# Antibody Fv variants against an EthD domain-containing protein

Target, an EthD domain-containing protein: MTIRVAVCYGQPDDPAAFDEHYERVHIPLASKVPGLTGYTYSKASSLDGSAPPYYSVASLFFPDAETLRAGLTSPEMAAAAGDVPNFATGGATLFTHEEVSVLDVG

Starting Fv, numbered sequentially along each chain: VH: QVQLQESGPGLVKPSQTLSLTCSFSGFSLSTYITRVGWIRQPSGKGLEWLAHIWWDGYTAYNPSLKSRLTISKDTSKNQVSLKITSVTAADTAVYFCAHVDIAIGALAYWGQGTLVTVSS VL: DIQMTQSTSSLSASVGDRVTITCRASQSIMGNLNWYQQKPGKAVKLLIYYASNLQSGVPSRFSGSGSGTDYTLTISSLQQEDFATYFCQQLEPDSWTFGQGTKLEIK

All structures and outcomes here were predicted by computer, and none was tested in an experiment.

1. VH I33S put a small polar residue in CDR-H1, where the isoleucine had packed against target V5, L68, L72 and T96. The variant's predicted affinity was about the same, and the starting design was kept. The serine only grazed target L72 and T96, and VH W55 lost contact with target R69. However, VH Y32 gained packing on target I3 and hydrogen bonds to target T96 and E98, which may have offset the losses.

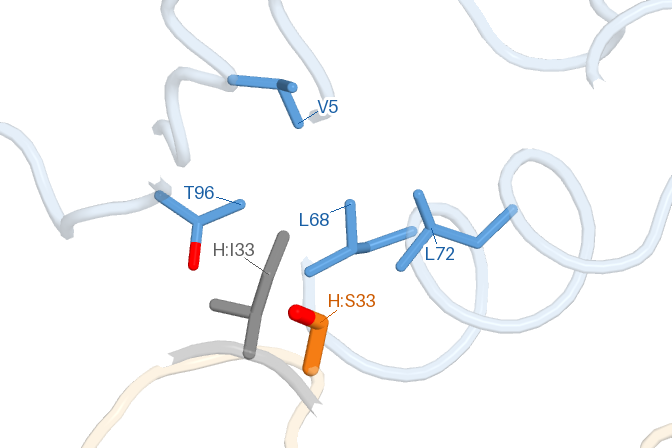
VH I33S, with the old side chain in gray, the new one in orange and target V5, L68, L72 and T96 in blue. Dashes in these pictures mark polar contacts in a single prediction; only those that persist from model to model count as bonds in the text.

2. VL P93E placed an acid in CDR-L3, where the proline had rested on target T73. The thing to know about this edit is that it strengthened the predicted interaction, and it was carried forward. The glutamate still touched target T73 and also packed against target R69, forming a salt bridge with it. That charge pairing was the likely source of the gain.

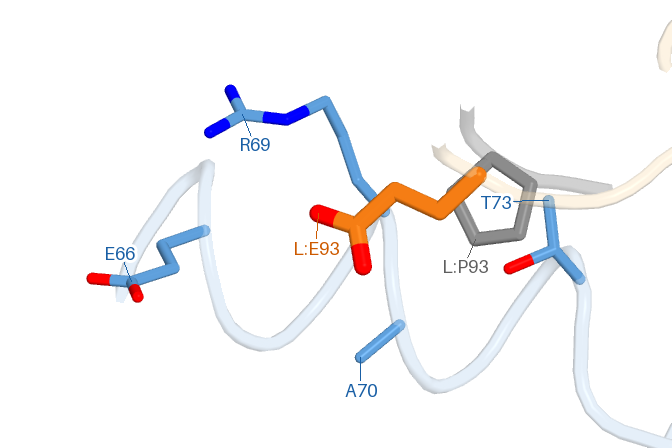
VL P93E beside target E66, R69, A70 and T73.

3. VL N53S shortened a CDR-L2 asparagine that lightly touched target G82 and P85. Checked in silico, it looked like a downgrade from the best design so far and was dropped. The serine kept only a faint contact with target G82. The asparagine had hydrogen-bonded to that glycine's backbone in the starting model, so its longer reach may have mattered.

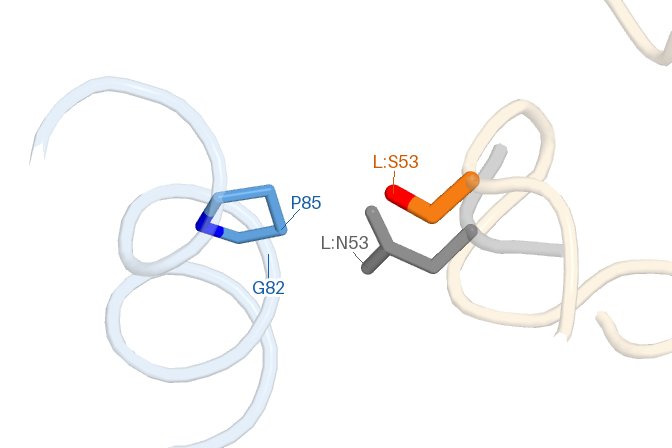
VL N53S with target G82 and P85.

4. VH W54Y swapped one aromatic for another in CDR-H2, where the tryptophan lay against the helical target residues R69 and T73. The bottom line was far poorer predicted binding, so the tryptophan stayed. The variant could not be placed on the target with confidence, which left the loss of the broad indole surface as only a possible reason.

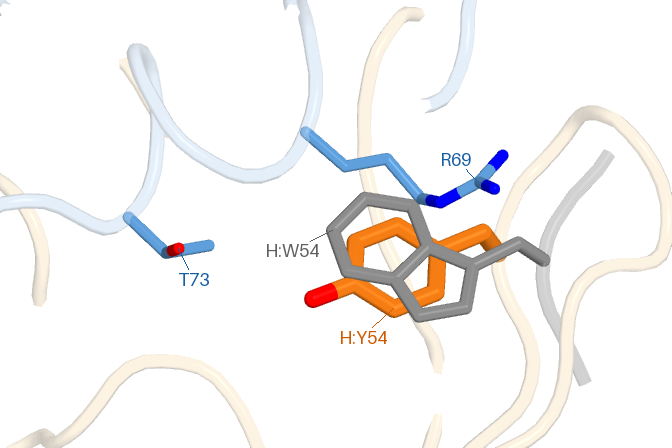
VH W54Y with target R69 and T73.

5. VH I33G removed a CDR-H1 side chain that, in the best design so far, packed only on target T96. Carrying it, the binder was predicted to attach far more firmly, and the edit was kept alongside VL P93E. The glycine just brushed target L68 and L72. VH Y32 gained packing on target I3 and H97 and a backbone hydrogen bond to target T96, while VH W55 lost target R69. Serine had produced similar contacts without a gain, so the benefit may have depended on glycine's backbone freedom or its lack of any side chain.

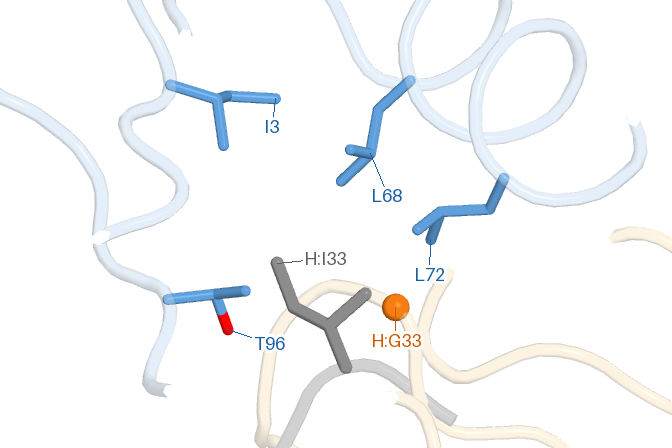
VH I33G among target I3, L68, L72 and T96.

6. VH W55K put a flexible, charged residue in place of the CDR-H2 tryptophan that covered target A65 and L68. The computed effect on affinity was strongly detrimental, and the edit was dropped. The lysine found no stable contact, and VH Y32 picked up target A65 while losing its packing on target H97 and its hydrogen bond to target E98. Lysine was probably a poor cover for this nonpolar helical patch.

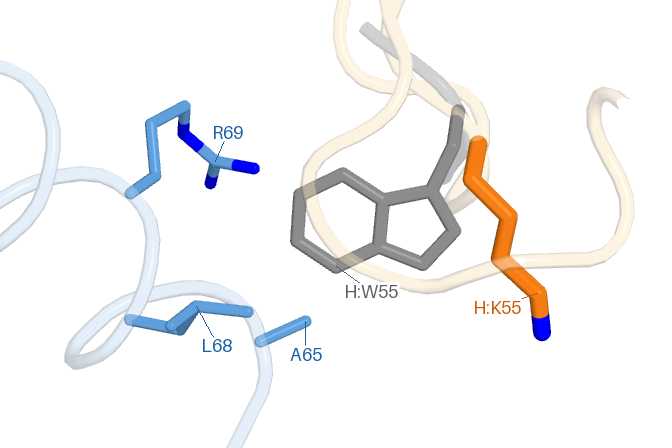
VH W55K with target A65, L68 and R69.

7. VH G33L returned a hydrophobic side chain to CDR-H1, where the glycine made only glancing contact with target L68 and L72. The variant's predicted affinity decreased sharply, and the glycine stayed. No reliable bound arrangement emerged. Leucine may have crowded the loop against the target, although the starting isoleucine had fitted, so shape probably mattered as well as size.

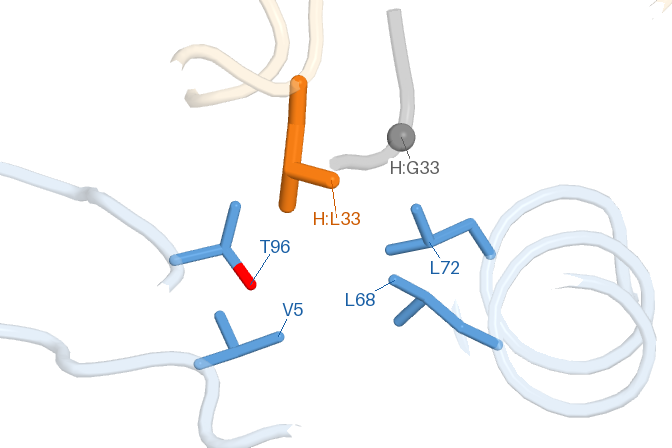
VH G33L among target V5, L68, L72 and T96.

8. VH Y58T exchanged a CDR-H2 ring that leaned on target R69 for a small hydroxyl-bearing side chain. The main point was that it left the modelled interaction about as strong as before, and it was not adopted. The threonine both touched and hydrogen-bonded to target R69, and VH W55 and D56 gained packing on the same arginine. These contacts plausibly made up for the missing ring.

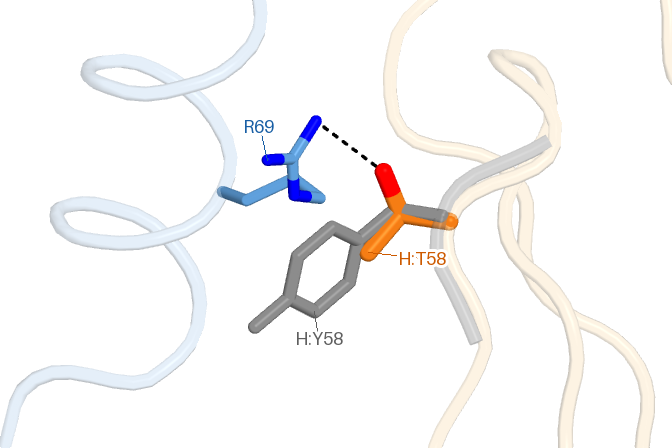
VH Y58T beside target R69.

9. VH A103F enlarged a CDR-H3 alanine that sat against L94 on a target strand. In silico it looked like a step down in binding, so the alanine was retained. The phenylalanine kept target L94 and reached target V84, and VH W55 regained target R69. The added contacts did not explain the decline, though the ring may have been awkward for the loop to accommodate.

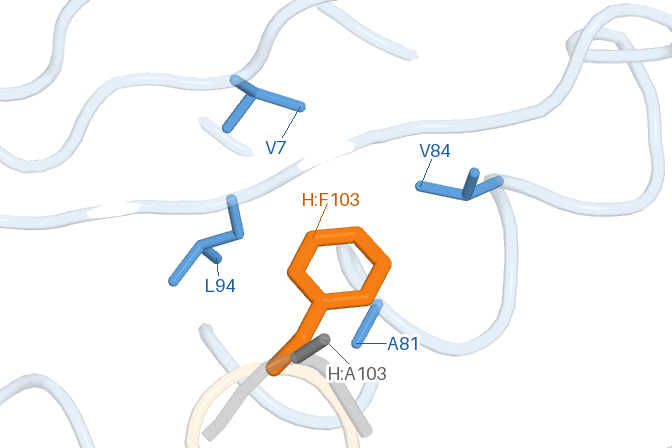
VH A103F with target V7, A81, V84 and L94.

10. VH G33W put the largest side chain where the CDR-H1 glycine skimmed target L68 and L72. The upshot was much poorer predicted binding, and the edit was discarded. As with leucine, the model gave no trustworthy placement. The likeliest inference was that an indole had no room between the loop and the target.

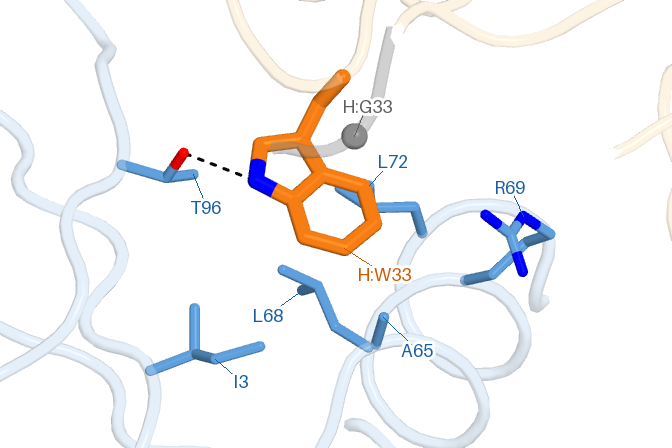
VH G33W among target I3, A65, L68, R69, L72 and T96.

11. VH A103I introduced a β-branched residue at the CDR-H3 alanine that contacted target L94. With this edit, the binder was expected to attach far less firmly, and the best design so far was unchanged. The isoleucine still packed on target L94, so the contacts offered no explanation. Together with the phenylalanine result, this suggested a position suited to a small residue, with bulk near the backbone especially costly.

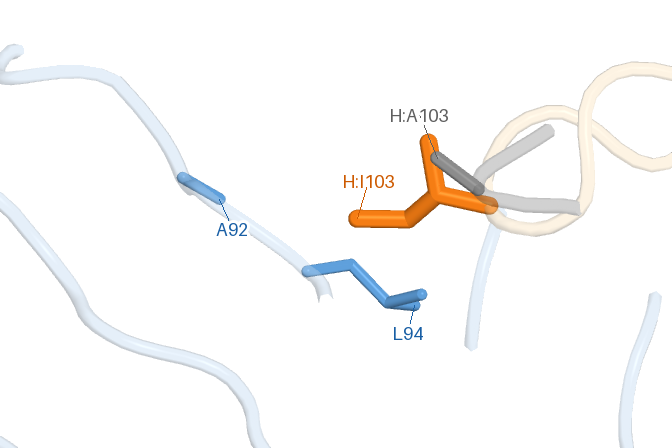
VH A103I beside target A92 and L94.

12. VH W55V substituted a compact hydrophobic residue for the CDR-H2 tryptophan lying on target A65 and L68. The effect on predicted affinity was severely detrimental, and the tryptophan was kept. The valine made no lasting contact, and VH Y32 traded its contacts with target H97 and E98 for one with target A65. Since lysine had behaved much the same way, the site appeared to need the indole's size and reach, beyond simple hydrophobicity.

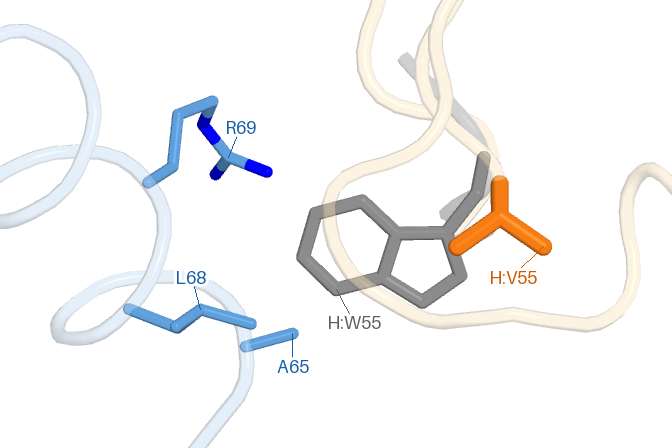
VH W55V with target A65, L68 and R69.

13. VH Y32T replaced a CDR-H1 tyrosine that packed on target I3, H97 and E98, hydrogen-bonded to that glutamate and made a backbone hydrogen bond to target T96. The variant's computed affinity decreased, and it was set aside. The threonine packed on target I3 and T96 and preserved the backbone bond, but no longer touched target H97 or E98. Giving up both with little in return may have been the cost.

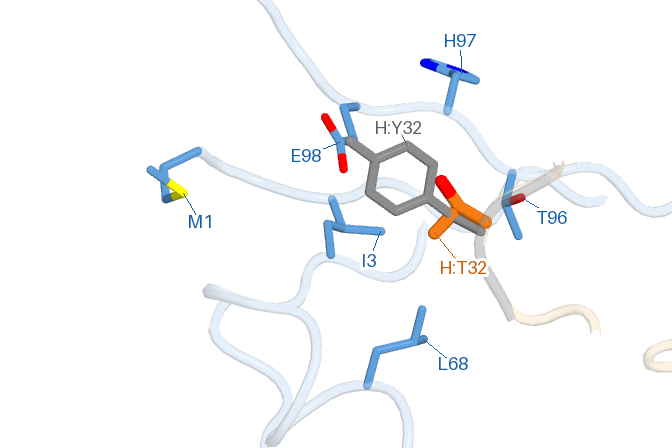
VH Y32T among target M1, I3, L68, T96, H97 and E98.

14. VH Y32P put a rigid ring in place of the same tyrosine, with its contacts to the target strand residues I3, T96, H97 and E98. The thing to note was that it strengthened the predicted interaction, and it joined the best design so far. The proline packed on target I3, T96 and H97 and retained the backbone hydrogen bond, so contact with target E98 appeared dispensable. Unlike threonine, it held on to target H97, and it may also have fixed the loop in a favorable shape.

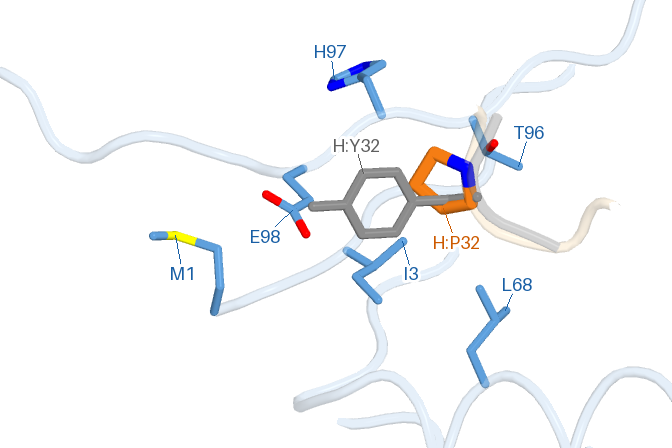
VH Y32P among target M1, I3, L68, T96, H97 and E98.

15. VH D56L removed the charge from a CDR-H2 aspartate that touched target A65 and formed a salt bridge with target R69. Checked computationally, it looked like a major downgrade and was not kept. The binding geometry was too uncertain to read contacts from, but loss of the salt bridge was the most plausible cause.

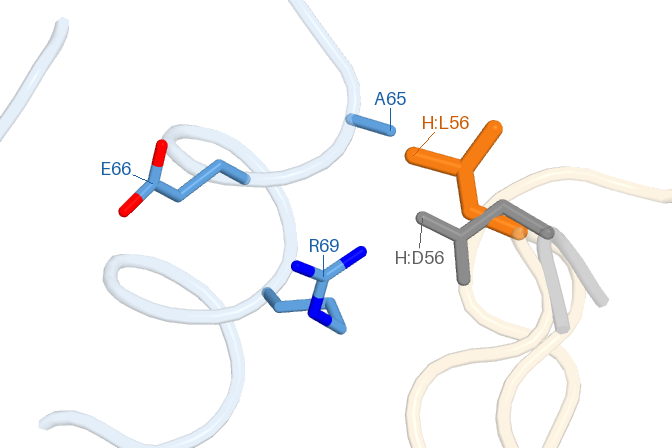
VH D56L, laid onto the earlier design's pose, with target A65, E66 and R69.

16. VH W54Y was tried again, now on a design carrying VH Y32P/I33G, in which the tryptophan spanned target R69, L72 and T73. The bottom line was poorer predicted binding, and the tryptophan remained. The tyrosine touched only target R69, and VL D94 lost its contact with target T73. The smaller ring probably covered too little of the helix, consistent with its earlier result.

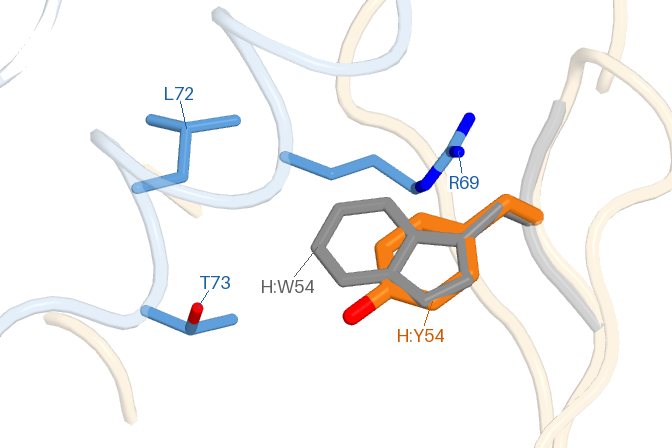
VH W54Y with target R69, L72 and T73.

The best design overall was variant 14, which carried VH Y32P/I33G and VL P93E. It was predicted to bind far better than the starting Fv, and its interface was modelled with confidence.

Final Fv: VH: QVQLQESGPGLVKPSQTLSLTCSFSGFSLSTPGTRVGWIRQPSGKGLEWLAHIWWDGYTAYNPSLKSRLTISKDTSKNQVSLKITSVTAADTAVYFCAHVDIAIGALAYWGQGTLVTVSS VL: DIQMTQSTSSLSASVGDRVTITCRASQSIMGNLNWYQQKPGKAVKLLIYYASNLQSGVPSRFSGSGSGTDYTLTISSLQQEDFATYFCQQLEEDSWTFGQGTKLEIK

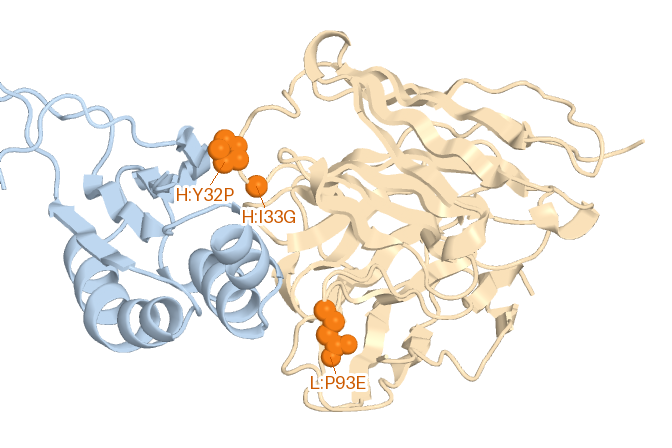
The whole final complex, with the target in pale blue, the binder in pale orange and the side chains that differ from the start as orange spheres.

On the target helix bearing A65 to T73, the predictions favored large aromatics and an acid: tryptophans at VH 54 and 55, and aspartate at VH 56 paired with target R69. Glutamate at VL 93 also helped when introduced, although its salt bridge to that arginine was not among the final model's contacts. VH 58 accepted either tyrosine or threonine.

Against the target strands, they favored compact residues: proline at VH 32 with a backbone hydrogen bond to target T96, glycine next to it at VH 33, and alanine at VH 103, which shared target L94 with VH I102. Asparagine was preferred to serine at VL 53, where it bonded to the backbone of target G82 in the final model. VL N32 and Y50 together covered target A78, A79 and G82 but were never varied.

The changes to avoid, according to the predictions, were leucine or tryptophan at VH 33, added bulk at VH 103, threonine at VH 32, smaller replacements for either CDR-H2 tryptophan, and a hydrophobic residue in place of the acid at VH 56.